# A nanobody against a YdhG-like domain-containing protein

The target, a bacterial YdhG-like domain-containing protein: MSQNFKNQNVAEVFRTYPKNIRKRLLSVRELIFKIAKTTEGVGNLEETLKWGQPSYLTPQTKSGSTIRIDQVSSEENIYALFFHCQTNLVETFRELFPKKIQFEGNRCILLNVKDPIPTKELSVCISMALTYHLEKKKKVKR

The starting nanobody (VHH): EVQLVESGGGLVQAGGSLRLSCVASGITLKGHYLAWYRQPPGNERDWVATIGKKQTFYADSVKGRFTVSRDNAKNTLYLQMNSLEPEDTATYYCWDVEEKIWGQGTLVTVSS

This is the structural model for those sequences.
Amino acid sequence: MSQNFKNQNVAEVFRTYPKNIRKRLLSVRELIFKIAKTTEGVGNLEETLKWGQPSYLTPQTKSGSTIRIDQVSSEENIYALFFHCQTNLVETFRELFPKKIQFEGNRCILLNVKDPIPTKELSVCISMALTYHLEKKKKVKR
Amino acid sequence: EVQLVESGGGLVQAGGSLRLSCVASGITLKGHYLAWYRQPPGNERDWVATIGKKQTFYADSVKGRFTVSRDNAKNTLYLQMNSLEPEDTATYYCWDVEEKIWGQGTLVTVSS
């Protein structure tokens, strides 16, 4: 609601989601922008489509790994945040929040519309993704 | 040898305060995501707080009462716990997200 769409192709994808899924995905979208704005070293996000999915990149700083979001099953009220398979992000998230957050493989966080968004825990996960390469850049310099 | 060692636990009355410390040896904590967890008696380990580079995150149950911080010069993670309630009774653990290691825990008991 508070973050306007600058990429109309992404806006159109959000319009096509079933209403309850769209409401949840918009809330996650707002959280991604909020965390990016409040996390040093991330810079401005690029919102685009990757594989038809709303995707959030850090091209200014190259600090993060791409976050994608999408519905998984409108029939089962499932939506997700997807993370790059070559990162250890989902593995790490599972160790951080083994009960509070559901995962599929090393690929994504699974969420159900029927459950409240675990905003505090999800904020940690988003922050880690958006700073993923910032941590690695520091390792390389050392 | 890599270790995280928690300290500062003890018995405190409701409304009181404690400061927990987690001292690392064999690794450098600077720049790492670090977390505090707690395990109430007979229950699962629950997330309490996480500190990243310059941003902190708190579980709803402790927001406004607990503050996580770090001192890079002392290689130490802290948890300042104020306005303690009996529900805060637990063994508190620190965890280094990057190194994937746990401390051994420190017991906090809050009496009514």
């Amino acid at each position: 609601m508070s973050q306007n769409f600058k990429n109309q192709n992404v806006a159109e994808v959000f319009r096509t989601y079933p209403k309850n899924i769209r409401k949840r995905l918009l809330s996650v979208r707002e959280l991604i922008f909020k965390i990016a704005k409040t996390t040093e070293g991330v810079g401005n996000l690029e919102e685009t489509l990757k594989w038809g999915q709303p995707s959030y990149l850090t091209p200014q700083t190259k600090s993060g790994s791409t976050i994608r979001i999408d519905q998984v099953s409108s029939e089962e009220n499932i939506y997700a945040l997807f993370f790059h398979c070559q990162t250890n992000l989902v593995e790490t998230f599972r160790e951080l929040f083994p009960k509070k957050i559901q995962f599929e493989g090393n690929r994504c966080i699974l969420l159900n519309v029927k459950d409240p968004i675990p905003t505090k825990e999800l904020s940690v996960c988003i922050s880690m993704a958006l700073t993923y390469h910032l941590e690695k850049k520091k390792k390389v310099k050392r | 040898e890599v270790q995280l060692v928690e300290s500062g636990g003890g018995l405190v009355q409701a409304g009181g305060s404690l400061r927990l410390s987690c001292v690392a040896s064999g690794i450098t904590l600077k720049g790492h995501y670090l977390a505090w967890y707690r395990q109430p008696p007979g229950n699962e380990r629950d997330w309490v707080a996480t500190i990243g580079k310059k941003q902190t995150f708190y579980a709803d149950s402790v927001k406004g009462r607990f503050t996580v911080s770090r001192d890079n010069a002392k290689n130490t993670l802290y948890l300042q716990m104020n306005s303690l309630e009996p529900e805060d009774t637990a063994t508190y653990y620190c965890w280094d997200v990057e190194e994937k290691i746990w401390g051994q825990g420190t017991l906090v008991t809050v009496s009514s």

The site was mostly helical. Target Val124, Ser127, Met128 and Thr131 lined one helix face, covered by nanobody Tyr33 from CDR1, Trp47 from the framework, Thr50 and Phe57 from CDR2, and Val97 from CDR3. On one flank, target Thr38, Thr39 and Glu40 met CDR2; on the other, target Glu91, Glu95 and Leu96 met CDR3 and the framework. Numbering runs sequentially along each chain and follows no antibody scheme.

All structures and binding changes described here were predicted by computation, and none was measured. Each variant was built on the best design so far, called the parent, and compared with it.

## The CDR2 strand and the CDR3 flank

Computed against the parent, p.Phe57His was strongly negative for binding. The nanobody's phenyl ring had rested on target Ser123, Val124 and Ser127, and with histidine there was no reliable bound structure. A smaller, more polar ring probably covered this patch poorly.

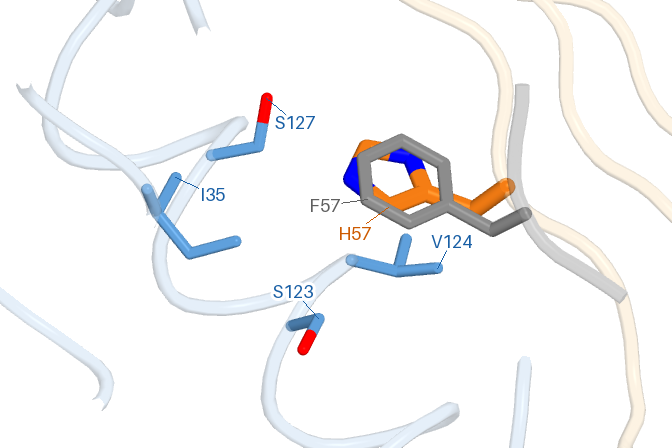
The p.Phe57His mutation, old side chain in gray and new in orange, with target Ile35, Ser123, Val124 and Ser127 in blue. Only one of the repeated predictions is pictured each time, with dashes for its possible hydrogen bonds; only those that persist from model to model count as bonds in the text.

According to the structural model, p.Phe57Met sharply decreased binding. The nanobody could no longer be placed with confidence. Methionine is hydrophobic but flexible, which suggests that the patch around target Val124 needed shape as well as nonpolar character.

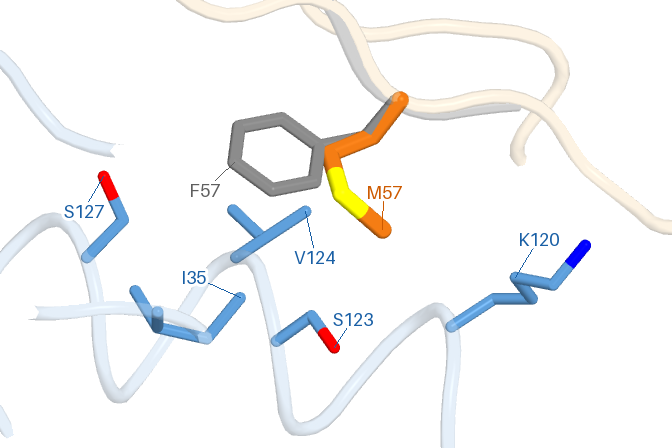
The p.Phe57Met variant overlaid on the parent's pose, with target Ser123, Val124 and Ser127.

The p.Lys100Arg variant was predicted to bind about as well as the parent and was not kept. In CDR3, Lys100 had formed salt bridges to target Glu91 and Glu95. Arginine retained the Glu95 bridge, lay against both glutamates and hydrogen-bonded to target Thr92, apparently an even trade.

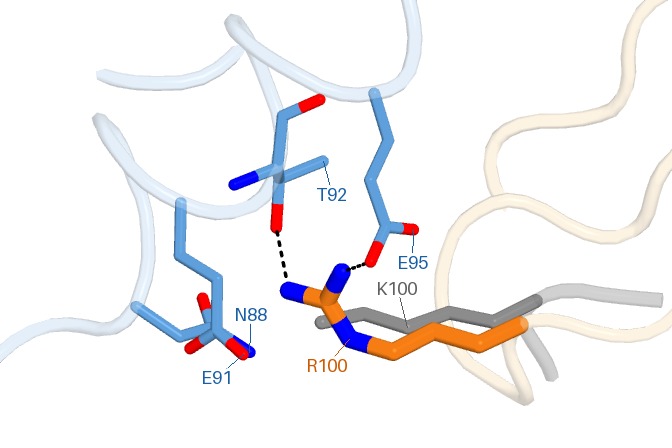
The p.Lys100Arg mutation beside target Glu91, Thr92 and Glu95.

For p.Phe57Lys/p.Tyr58Glu, the computed effect on binding was strongly negative, and no dependable complex emerged. Nanobody Tyr58 had only grazed target Lys120, so replacing the Phe57 ring with a charged chain was the likelier cause, although neither mutation was tested alone.

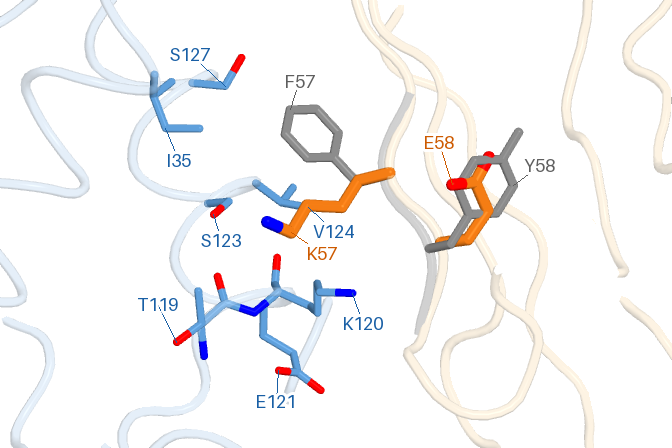
The p.Phe57Lys/p.Tyr58Glu variant overlaid on the parent's pose, with target Lys120, Ser123, Val124 and Ser127.

In the model, p.Gln55Lys left binding essentially unaffected, and the parent stayed. Gln55 in CDR2 had hydrogen-bonded to target Thr38 and Thr39. Lysine held only the bond to Thr38, so the other was presumably dispensable or compensated for.

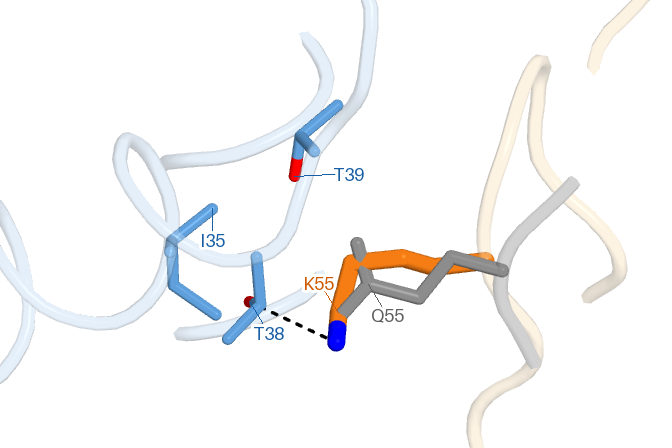
The p.Gln55Lys mutation beside target Ile35, Thr38 and Thr39.

The p.Val97Ile variant was expected to bind much like the parent and was set aside. Valine at this CDR3 position had leaned on target Met128, and isoleucine also reached target Leu96. The extra carbon fitted between these hydrophobic residues but brought no clear benefit.

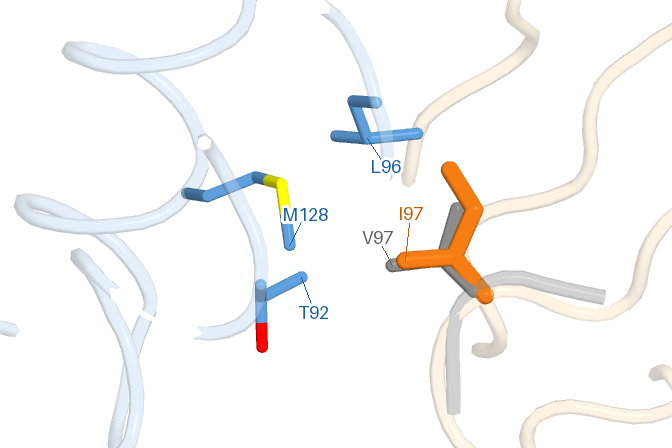
The p.Val97Ile mutation beside target Thr92, Leu96 and Met128.

## The helix face around target Val124 and Ser127

Relative to the parent, p.Tyr33Ala was computed to be strongly negative for binding. The CDR1 tyrosine had hydrogen-bonded to target Ser127 and Thr131 while covering Met128. Alanine has neither the hydroxyl nor the reach for this, which probably explains why the bound arrangement became uncertain.

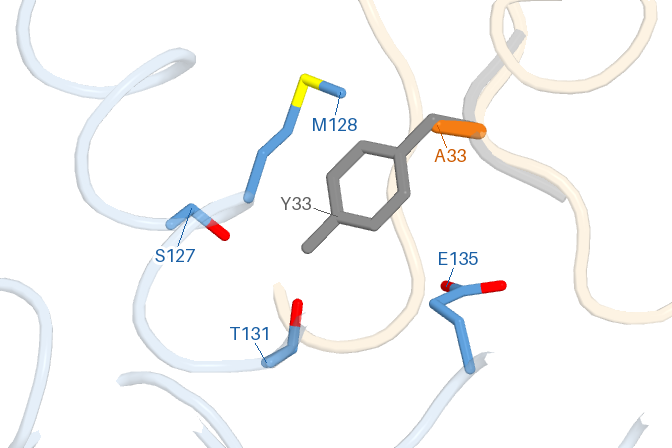
The p.Tyr33Ala variant overlaid on the parent's pose, with target Ser127, Met128 and Thr131.

The model indicated that p.Thr50Asp greatly decreased binding. Thr50 in CDR2 had sat against target Val124, and the variant gave no trustworthy structure. The likely cost was stripping water from a carboxylate next to a nonpolar side chain that offered it nothing in return.

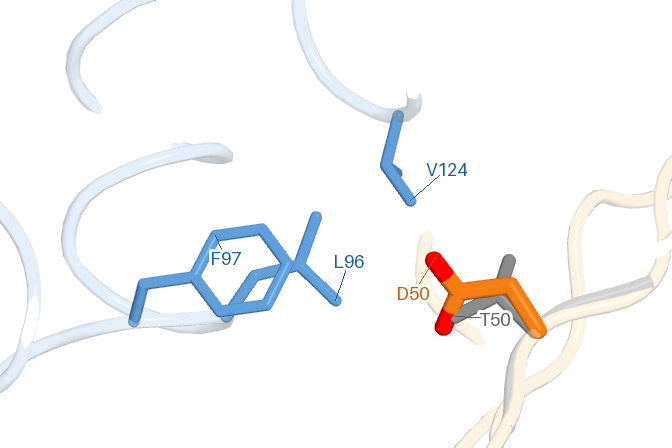
The p.Thr50Asp variant overlaid on the parent's pose, with target Leu96, Phe97 and Val124.

The p.Phe57Gly variant was predicted to bind far worse, with no well-defined position on the target. Glycine left no side chain to cover target Ser123, Val124 and Ser127, and it may also have loosened the CDR2 strand.

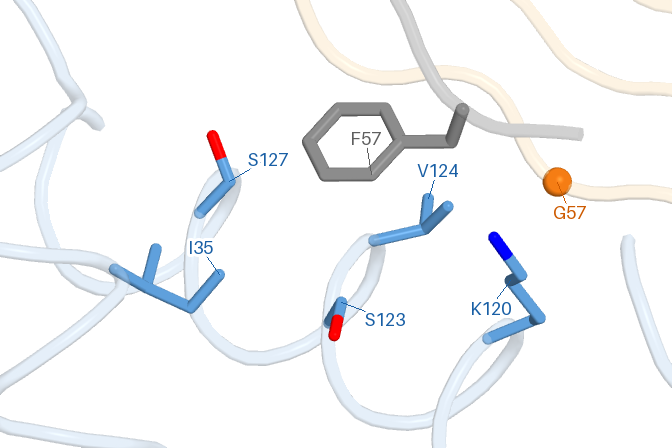
The p.Phe57Gly mutation beside target Ser123, Val124 and Ser127.

The calculation for p.Phe57Met/p.Trp95Ile came out strongly negative for binding and yielded no convincing complex. Trp95 in CDR3 had made only glancing contact with target Glu95 and Leu96. Since p.Phe57Met alone had already caused a large loss, the pair said little about the tryptophan.

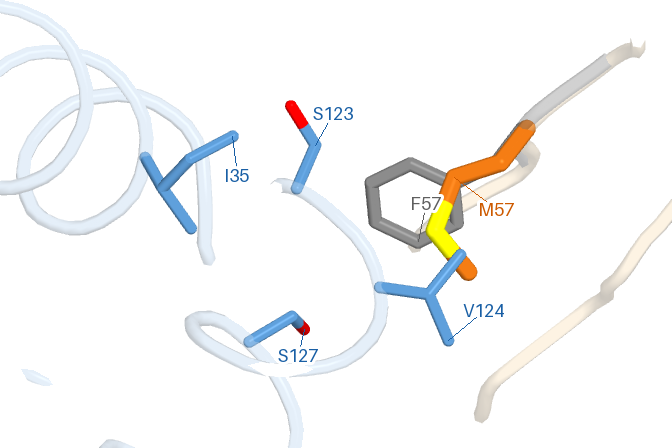
The p.Phe57Met mutation of the double variant, overlaid on the parent's pose, with target Ser123, Val124 and Ser127.

According to the model, p.Phe57Leu sharply decreased binding, and the nanobody's placement was unreliable. Even a bulky aliphatic group failed to replace phenylalanine, suggesting that a flat, nonpolar ring best suited target Val124 and its small serine neighbours. The starting design remained the parent.

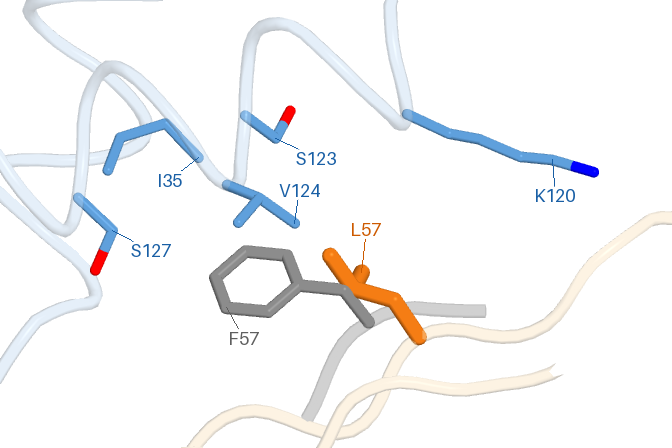
The p.Phe57Leu mutation beside target Ile35, Ser123, Val124 and Ser127.

## The CDR2 loop and CDR3

The p.Gly52Tyr variant was predicted to bind far better and became the parent. Gly52 in CDR2 had made no persistent contact, whereas tyrosine lay against target Thr39, Thr131 and Glu135 and hydrogen-bonded to Glu135. The ring seems to have filled unused space while giving its hydroxyl a partner. Nearby, nanobody Gln55 gained a hydrogen bond to target Ser127, and nanobody Lys53 took over from Lys54 in resting on target Glu40.

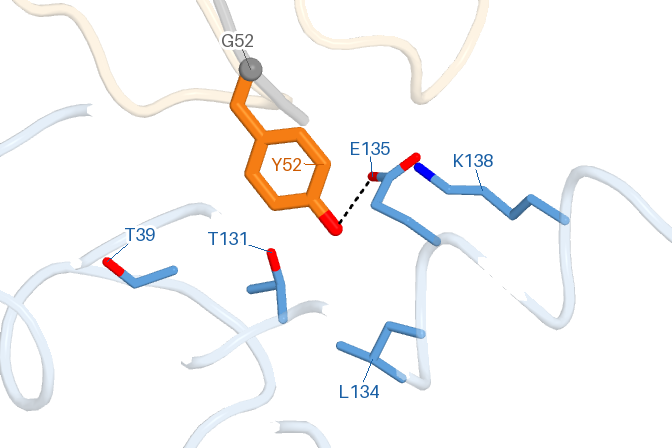
The p.Gly52Tyr mutation beside target Thr39, Thr131, Leu134 and Glu135.

Computed against this parent, p.Gln55Glu/p.Lys100Arg was strongly negative for binding, and no reliable structure resulted. Nanobody Gln55 had been hydrogen-bonding to target Thr38, including its backbone, and to Thr39 and Ser127. Glutamate cannot donate hydrogen bonds and might have been repelled by target Glu40. Because p.Lys100Arg had been neutral in the starting design, position 55 was the more plausible culprit, though it was not isolated.

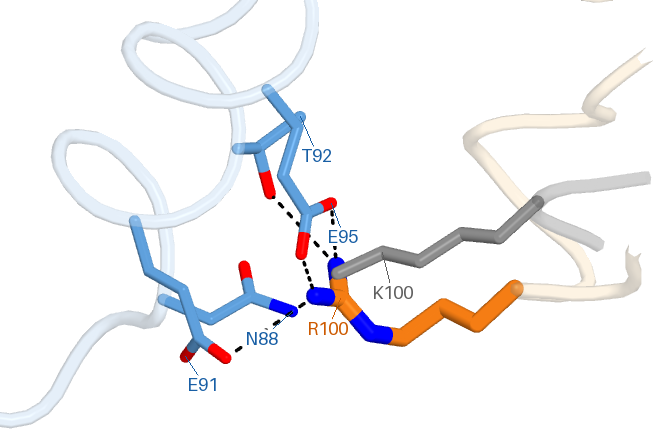
The p.Lys100Arg mutation of the double variant beside target Glu91, Thr92 and Glu95.

In the model, p.Gln55Ser/p.Val97Ile greatly decreased binding and left the complex ill-defined. Serine was probably too short to span target Thr38, Thr39 and Ser127 as glutamine had. The isoleucine had been tolerated earlier beside target Leu96 and Met128, albeit in a different parent.

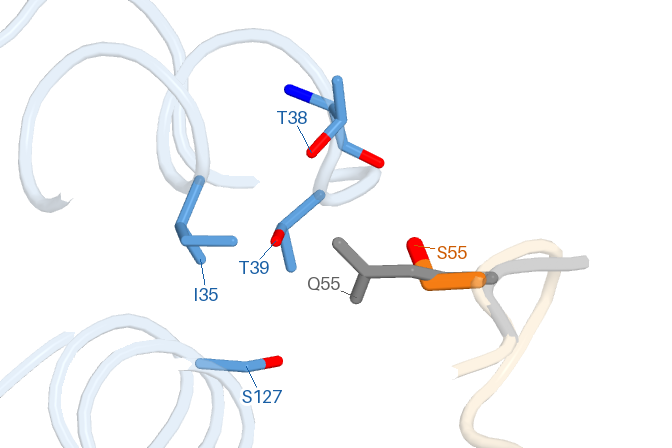
The p.Gln55Ser mutation of the double variant, overlaid on the parent's pose, with target Thr38, Thr39 and Ser127.

The p.Gln55Lys/p.Val97Leu variant was predicted to bind better, and both mutations were carried forward. Lysine hydrogen-bonded to target Thr38 and lay along Thr38 and Thr39, giving up glutamine's other hydrogen bonds. Leucine touched target Leu96 and Met128, as valine had in this parent. These contacts did not clearly explain the gain, and neither mutation could be credited alone.

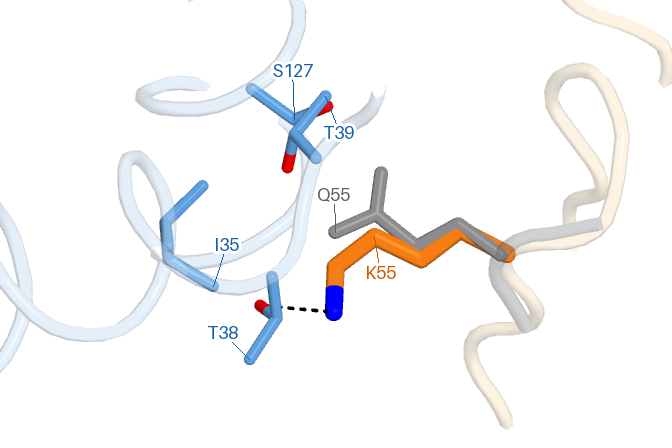
The p.Gln55Lys mutation of the double variant beside target Thr38, Thr39 and Ser127.

Against the new parent, p.Lys55Pro was computed to be strongly negative for binding and was dropped. Proline still touched target Thr39 but lost both the hydrogen bond and the packing with Thr38. Its short, nonpolar ring probably could not reach that residue, and may also have strained the CDR2 backbone.

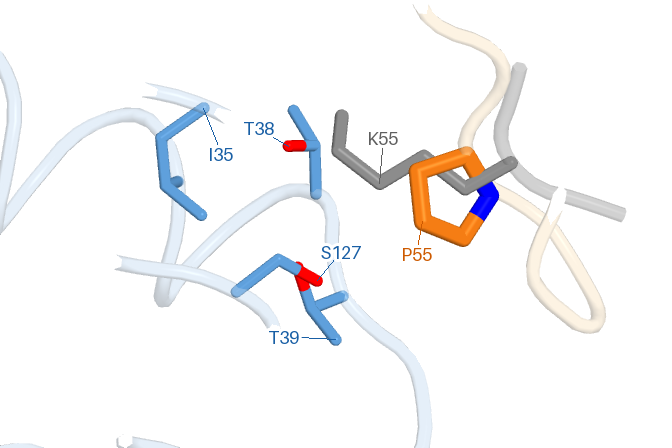
The p.Lys55Pro mutation beside target Ile35, Thr38 and Thr39.

According to the structural model, p.Leu97Ile increased binding, and this variant became the parent. Leucine had touched target Leu96 and Met128, while isoleucine kept only Leu96, so the contacts did not account for the improvement. A β-branched side chain may have suited the CDR3 backbone better than leucine did.

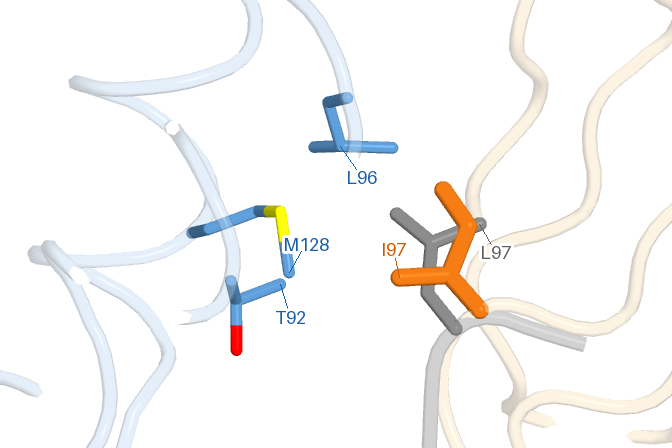
The p.Leu97Ile mutation beside target Thr92, Leu96 and Met128.

## CDR1 against the helix

The p.Tyr33Trp variant was predicted to bind worse and was not kept. Tryptophan preserved the packing against target Ser127 and Met128 but lost tyrosine's hydrogen bonds to Thr131 and to the side chain and backbone of Ser127. The drop was milder than with alanine in the earlier parent, suggesting that both the ring and the hydroxyl contributed.

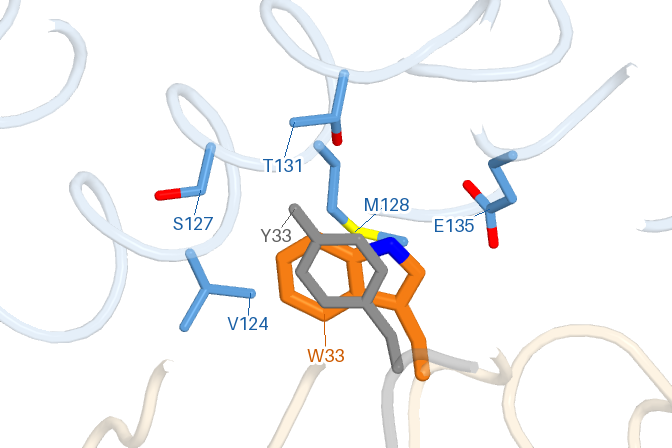
The p.Tyr33Trp mutation beside target Ser127, Met128 and Thr131.

## The whole interface

The best design carried p.Gly52Tyr/p.Gln55Lys/p.Val97Ile. It was predicted to bind far better than the starting nanobody, with a confidently modelled interface.

Its sequence: EVQLVESGGGLVQAGGSLRLSCVASGITLKGHYLAWYRQPPGNERDWVATIYKKKTFYADSVKGRFTVSRDNAKNTLYLQMNSLEPEDTATYYCWDIEEKIWGQGTLVTVSS

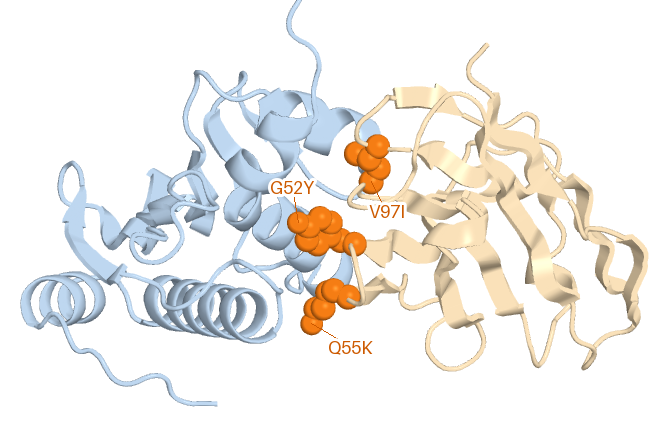
The final complex, with the target in pale blue, the nanobody in pale orange and side chains that differ from the start as orange spheres.

The predictions favored aromatic side chains along the target helix: Phe57 over target Ser123, Val124 and Ser127; Tyr33 hydrogen-bonded to target Ser127 and Thr131; and Tyr52 between target Thr39, Thr131 and Glu135. On the flanks, they favored a long hydrogen-bond donor, lysine or glutamine, at nanobody position 55 facing target Thr38, and a branched hydrophobic residue, preferably isoleucine, at position 97 facing target Leu96. Either lysine or arginine served at position 100 of the starting design, beside target Glu91 and Glu95.

The framework also supplied modelled contacts, though these were never varied. Nanobody Tyr37 and Trp47 covered target Leu96, Phe97 and Val124, nanobody Glu44 and Asp46 paired with target Lys99, and nanobody Asp60 paired with target Lys120.

The predictions argued against every replacement tried for nanobody Phe57 and Tyr33, against aspartate at position 50 and against proline at position 55. Glutamate and serine at 55 also looked best avoided, although each was seen only alongside another mutation.